The target is 3-oxoacyl-ACP synthase from Nonlabens.

Target sequence: MNHQELLEFKQQVHQACMALVQSQLDTIQKSLDELMEAKSSETKSSAGDKYETGMAMIQNQEELYKRQRADARSRQNKLKSISPTTQLTKADKGALILSSLGNFYICIGLGKVVVEGHEVYVISIESPLGKSLKGKQCGEELTFNGKTSSIENVV

Starting binder sequence: MSKLEKILEQFIKNFDAETEEEKKFVEEMKKKVKTKEEAIEEMAKMFQYAFTGDSLDSGYSEDFYEMAKKNVDEFYKNN

Predicted structure:
Amino acid sequence: MNHQELLEFKQQVHQACMALVQSQLDTIQKSLDELMEAKSSETKSSAGDKYETGMAMIQNQEELYKRQRADARSRQNKLKSISPTTQLTKADKGALILSSLGNFYICIGLGKVVVEGHEVYVISIESPLGKSLKGKQCGEELTFNGKTSSIENVV
Amino acid sequence: MSKLEKILEQFIKNFDAETEEEKKFVEEMKKKVKTKEEAIEEMAKMFQYAFTGDSLDSGYSEDFYEMAKKNVDEFYKNN
């Protein structure tokens, strides 16, 4: 890929990350909607101690989903704050790094995405792997899963 | 040495624990991992930690499990 194709690829990777986080938010919201429906049924059909126990379990699960939603929204906001059109020569937030050990996009920790048949590892700059890469440029070494190779490109 | 013992030695070498949390994780992994599946689960935790910085106690996502499974399966095939 030439430099322009790599920049376009980085933008596609960013959009795949945005879609993944939105899908995570949608899944959490569906779980909350289903829980609220169950909560309504519980209030209609239960009485006494069973009602109090059932409601407490639902409220605990509701709090868990709301925390998950808040965390996913925070990740979405972090991702939105990163410009995928900014050209970089050193590993930092918004960099796409190419190597024989894999392709890495530094934004938030999402794991792996597949974009146009290419696997990309999506990492946080603040993670152990992100910290080990920060400031590195083409020709410098990266270590991943016990293997060391040169950074072939940074965009 | 068994394949399990070999891969655990490789995990320890590659993880290169420095912090107390990391060292504690390695010691617990040495004690509790008895099966290939348990090794995959521990590697998934190590991958999620390495990529996200989330605590080693926070578990792992399915994506990190699949990454770990691919690595362990390949190790078992080649050793």

All structures and effects on binding described here are computational predictions, not measurements.

The first mutant changes binder phenylalanine 15 to alanine, which is predicted to hurt binding relative to the parent, the best design so far. Phe15 lies in helix 1 and has no persistent target contact, yet the mutant cannot be placed reliably on the target. The ring may support the binder's own fold.

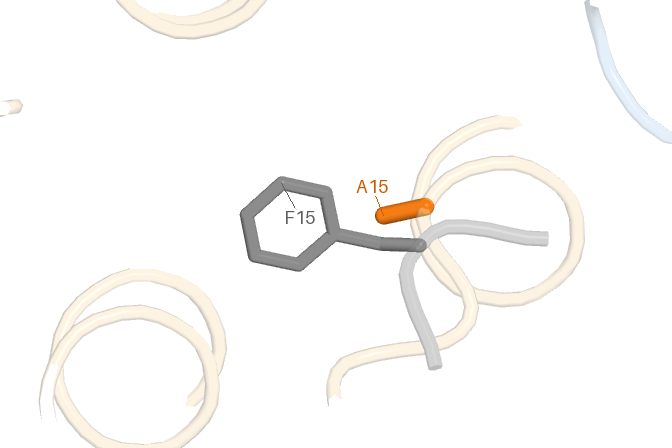
Phenylalanine 15 to alanine, with the old side chain gray and the new one orange; target residues, blue in close-ups, are too distant to appear. The close-ups each come from a single predicted structure, whose polar contacts are dashed; the text counts only contacts that most of the models share.

Changing methionine 46 to tyrosine and phenylalanine 64 to tyrosine is expected to make the binder far inferior to the parent. Met46 in helix 3 has no regular partner on the target, while Phe64 in helix 4 rests against target Gly111. The mutant has no dependable binding mode, and either edit could be responsible.

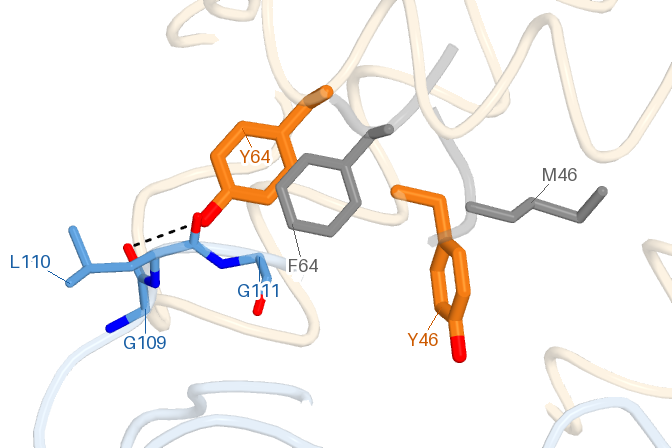
Phenylalanine 64 to tyrosine and methionine 46 to tyrosine, with target Gly109, Leu110 and Gly111.

The pairing of phenylalanine 47 to leucine with phenylalanine 64 to alanine counts as a heavy loss for predicted binding. In the parent, Phe47 in helix 3 lies against target Phe144 and Asn145, and Phe64 covers target Gly111. Shrinking both plausibly removes too much packing surface, though the mutant's placement is too uncertain to show this.

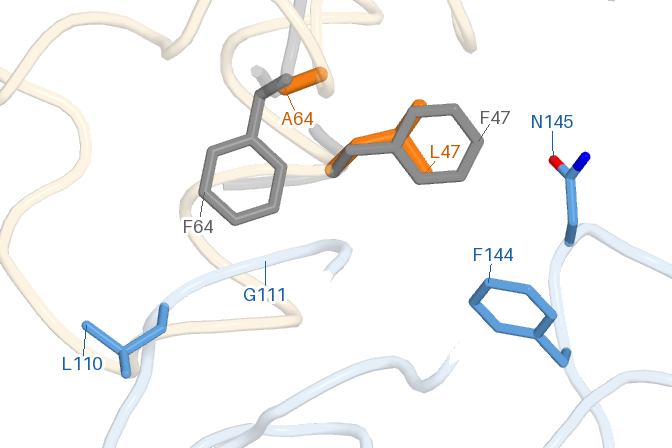
Phenylalanine 47 to leucine and phenylalanine 64 to alanine, with target Leu110, Gly111, Phe144 and Asn145.

For the mutant carrying asparagine 14 to aspartate and glutamate 42 to tryptophan, modelled association is strongly disfavored relative to the parent. Asn14 in helix 1 touches target Asn145 and Gly146, whereas Glu42 in helix 3 makes no lasting contact. No reliable complex emerges. A charge beside the target loop or the bulky indole could each be costly.

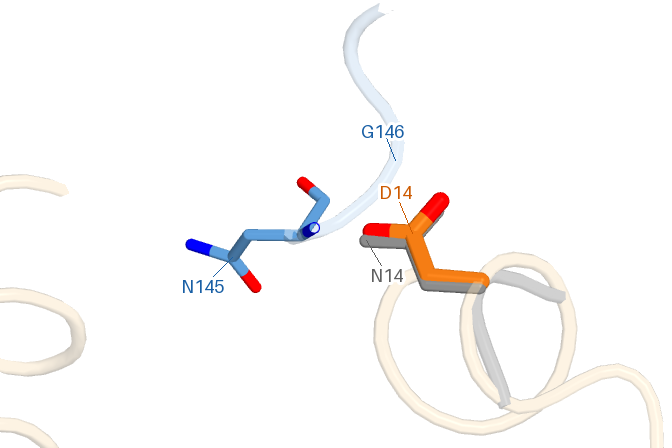
Asparagine 14 to aspartate, overlaid on the parent's pose, with target Asn145 and Gly146.

If the binder is given asparagine 14 to glycine alone, it is predicted to bind worse. The side chain that meets target Asn145 and Gly146 disappears, and the binder's position becomes uncertain. Lost packing may explain this, as may glycine's tendency to destabilize helices.

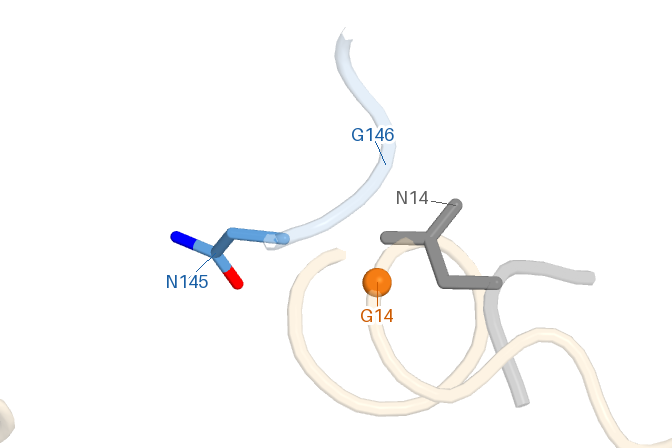
Asparagine 14 to glycine, with target Asn145 and Gly146.

If methionine 43 to phenylalanine is introduced, binding is expected to weaken sharply. Met43 in helix 3 only grazes target Asn145, and the mutant finds no well-defined pose. A rigid ring with no polar group may be a poor neighbor for that target amide.

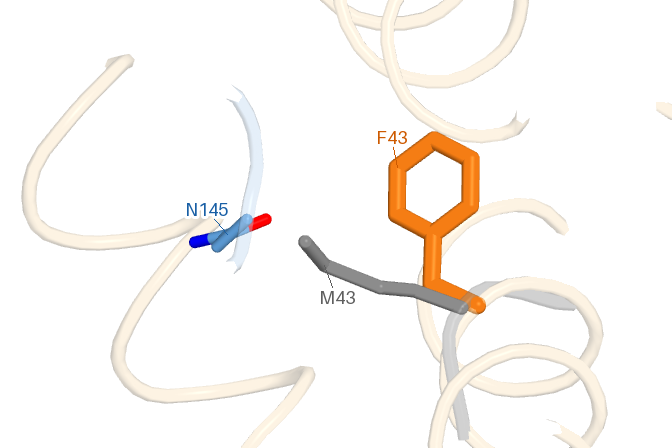
Methionine 43 to phenylalanine, overlaid on the parent's pose, with target Asn145.

The next mutant changes aspartate 57 to glutamate, which leaves predicted binding about the same. Neither side chain engages the target consistently from this binder loop, and the edit preserves the charge while adding only a methylene group. The parent is retained.

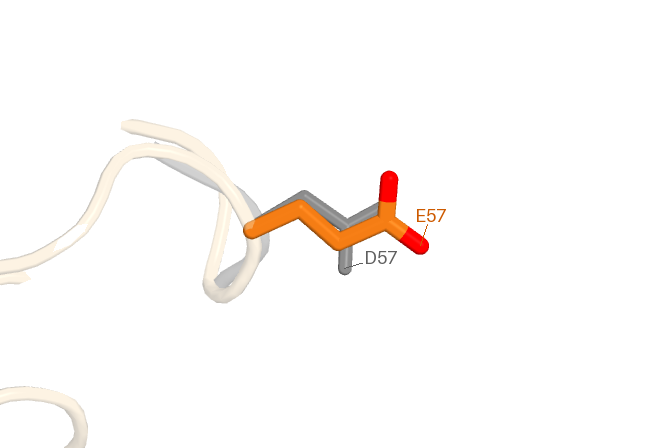
Aspartate 57 to glutamate, with no target residue near enough to draw.

Changing phenylalanine 64 to tryptophan and methionine 67 to aspartate is expected to leave the binder much poorer than the parent. These helix 4 positions originally contact target Gly111 and Tyr121, respectively, and the mutant cannot be positioned with confidence. The indole may be too large, or the carboxylate may be a poor substitute for methionine against an aromatic ring.

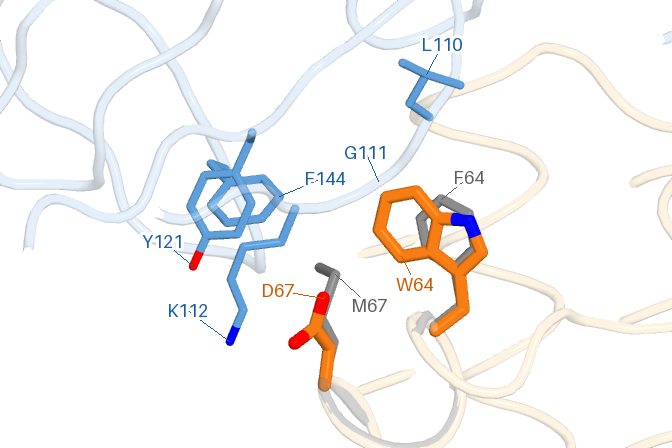
Phenylalanine 64 to tryptophan and methionine 67 to aspartate, overlaid on the parent's pose, with target residues including Gly111, Lys112 and Tyr121.

The pairing of methionine 43 to tyrosine with asparagine 71 to glutamate counts as a large win for predicted binding. Tyr43 hydrogen bonds to target Asn145, which methionine only brushes, and Glu71 in helix 4 keeps the bond that asparagine makes to the same residue. Binder Asn14 also gains a hydrogen bond to it, while binder Phe64 and Met67 gain contacts with target Leu110 and Gly111, respectively. A fuller polar network around target Asn145 is a plausible cause, although the edits are not separated here. This mutant becomes the parent.

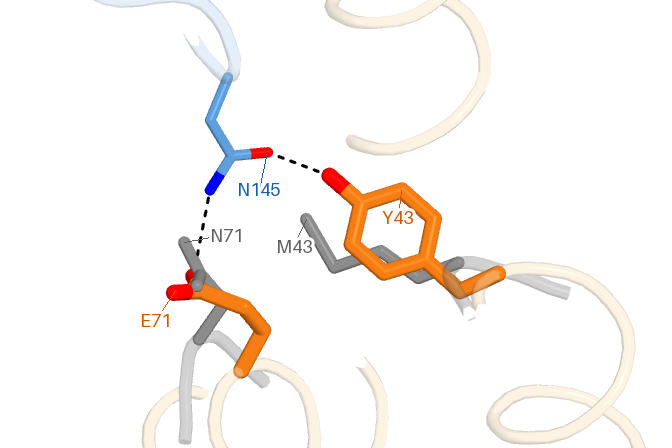
Asparagine 71 to glutamate and methionine 43 to tyrosine, with target Asn145.

For the mutant carrying alanine 50 to isoleucine and phenylalanine 51 to glutamate, computed association is strongly disfavored. In the parent, the backbone of these helix 3 residues hydrogen bonds to target Ser124, Ser127 and Leu129, and the Phe51 ring sits among target Gly111, Tyr121, Ile123, Leu129 and Phe144. The mutant yields no trustworthy pose. Burying a charge in this hydrophobic pocket is probably costly, and isoleucine may crowd the backbone bonds.

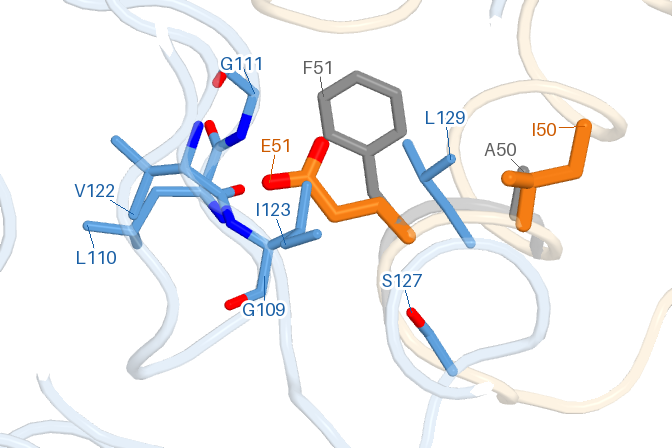
Phenylalanine 51 to glutamate and alanine 50 to isoleucine, overlaid on the parent's pose, with target residues including Gly111, Ile123, Ser127 and Leu129.

Given lysine 31 to serine and glutamate 71 to asparagine, the binder is predicted to bind far worse. Position 31 in helix 2 has no stable target contact with either side chain. The restored Asn71 still hydrogen bonds to target Asn145, but binder Asn14 loses its bond there. This suggests that Glu71 contributes to the earlier gain, though an indirect effect of Ser31 cannot be excluded.

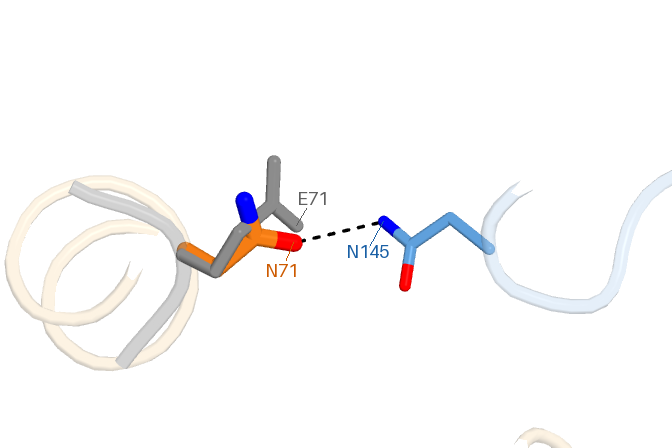
Glutamate 71 to asparagine, with target Asn145.

If phenylalanine 51 to isoleucine and phenylalanine 64 to valine are introduced, modelled binding weakens greatly. Ile51 retains only packing against target Ile123 and the backbone bond to target Ser127, while Val64 no longer reaches target Leu110 or Gly111. Binder Asn14, Phe47 and Met67 also lose interactions. The smaller, β-branched side chains apparently cannot fill the space occupied by the rings.

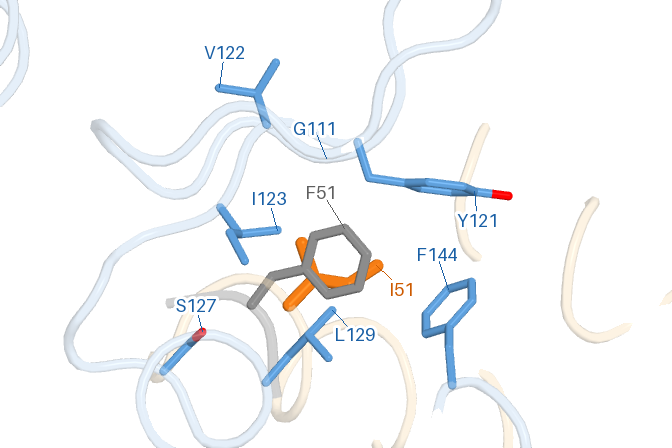
Phenylalanine 51 to isoleucine, with target residues including Tyr121, Ile123, Ser127, Leu129 and Phe144.

Another mutant combines tyrosine 49 to alanine with phenylalanine 51 to leucine, and is predicted to hurt binding severely. In the parent, Tyr49 in helix 3 leans on target Pro128 and Phe51 occupies the hydrophobic pocket. The mutant's binding mode is unresolved. Loss of the ring against proline, poorer filling of the pocket, or both could account for the decline.

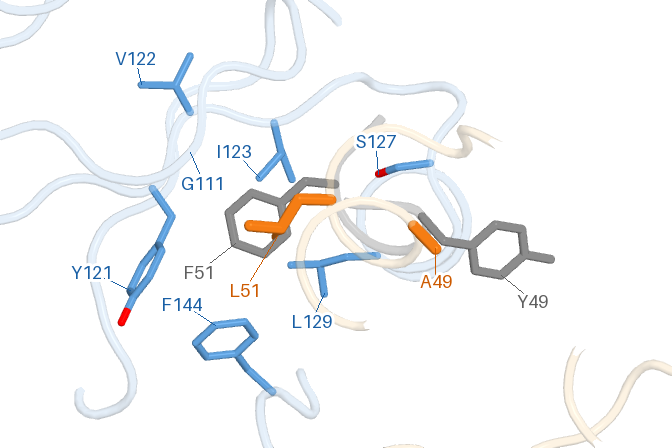
Phenylalanine 51 to leucine and tyrosine 49 to alanine, with target residues including Tyr121, Ile123, Leu129 and Phe144.

Changing serine 61 to threonine is expected to make the binder inferior to the parent. This binder loop position has no sustained contact with the target before or after the edit, so the contacts do not explain the result.

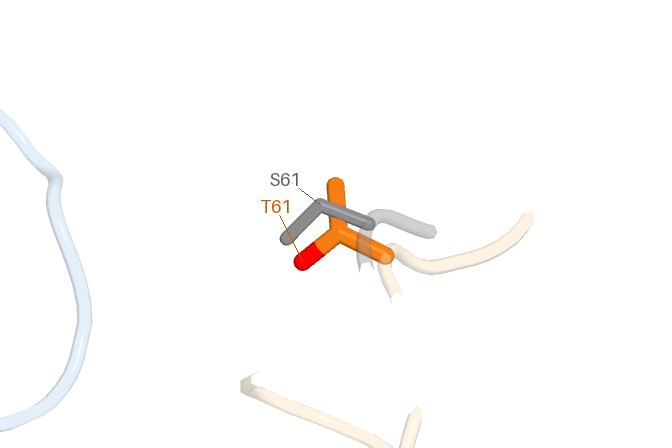
Serine 61 to threonine, with no target residue near enough to draw.

The edit phenylalanine 51 to tyrosine counts as a win for predicted binding. Tyr51 keeps the contacts with target Tyr121, Ile123, Leu129 and Phe144 and the backbone bond to Ser127. It newly reaches target Phe104, giving up Gly111 and the backbone bond to Ser124. Elsewhere, binder Ala50 meets target Phe144, and binder Asp63 forms a salt bridge with target Lys112. Binder Asn14 and Tyr43 lose their hydrogen bonds to target Asn145, and binder Phe64 leaves target Leu110. The longer aromatic side chain seems to reseat the binder favorably on balance, and this mutant becomes the parent.

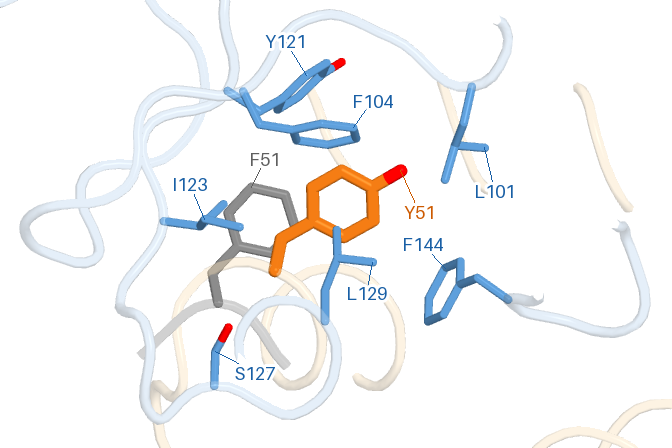
Phenylalanine 51 to tyrosine, with target residues including Phe104, Tyr121, Ile123, Leu129 and Phe144.

For the mutant carrying tyrosine 43 to asparagine and phenylalanine 47 to arginine, predicted association is far less favorable than for the parent. Asn43 loses even the light touch of tyrosine on target Asn145. Arg47 only skims that residue, whereas phenylalanine lies against both it and target Phe144. Binder Glu71 also loses its hydrogen bond to target Asn145 and a salt bridge with target Lys147, suggesting that this whole side of the interface loosens.

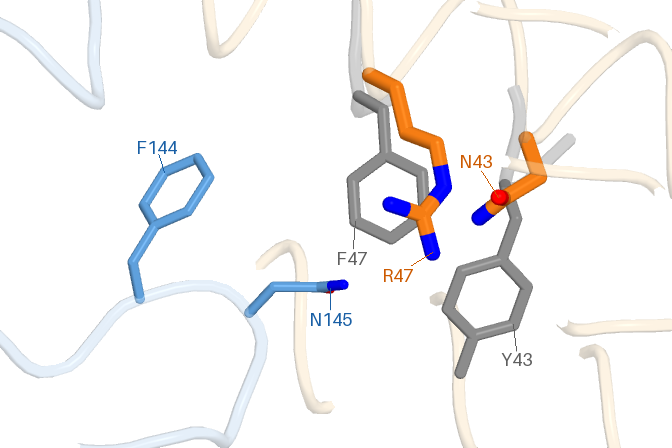
Phenylalanine 47 to arginine and tyrosine 43 to asparagine, with target Phe144 and Asn145.

Given lysine 23 to leucine and tyrosine 43 to lysine, the binder is expected to bind better. Position 23 in helix 2 makes no consistent target contact in either form. Lys43 hydrogen bonds to target Asn145, which the parent's tyrosine scarcely reaches, although binder Phe47 loses target Phe144 and binder Glu71 loses its salt bridge with target Lys147. A long, flexible donor may suit position 43, but Leu23 could also contribute indirectly. Both edits are kept.

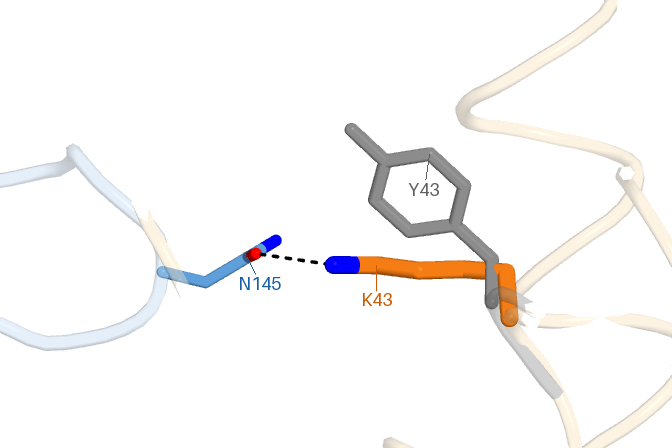
Tyrosine 43 to lysine, with target Asn145.

This mutant is the best design overall, with a confidently modelled interface and far better predicted binding than the starting binder. Its net edits are lysine 23 to leucine, methionine 43 to lysine, phenylalanine 51 to tyrosine and asparagine 71 to glutamate.

Final binder sequence: MSKLEKILEQFIKNFDAETEEELKFVEEMKKKVKTKEEAIEEKAKMFQYAYTGDSLDSGYSEDFYEMAKKEVDEFYKNN

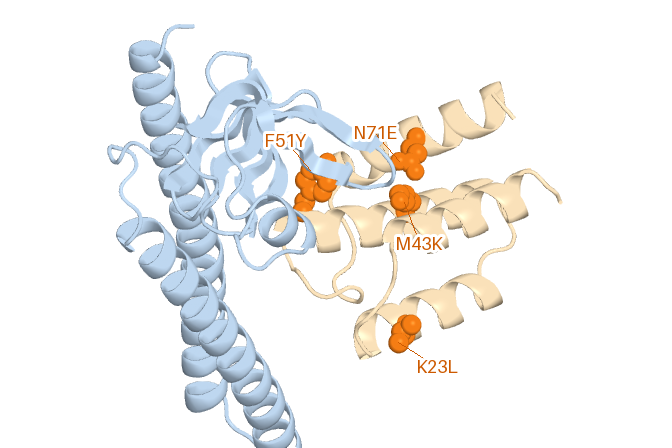
The final complex, with the target pale blue, the binder pale orange and side chains that differ from the start as orange spheres.

The predictions favor an aromatic anchor at binder position 51, preferably tyrosine, among target Phe104, Tyr121, Ile123, Leu129 and Phe144. Beside it, a small Ala50 makes backbone bonds to target Ser127 and Leu129. The favored surrounding contacts pair binder Phe47 with target Asn145, binder Tyr49 with target Pro128, binder Thr52 with target Gly109, and binder Phe64 and Met67 with the target surface around Gly111 and Tyr121. The predictions also favor polar partners for target Asn145, namely binder Asn14, Lys43 and Glu71, and the best design places Asp63 opposite target Lys112.

They disfavor phenylalanine at binder position 43 and glycine at 14, as well as alanine at 15 and threonine at 61, two positions without direct contacts. Aliphatic or acidic residues at 51 and replacements for Phe47 or Phe64 also appear best avoided, although that evidence comes entirely from paired edits.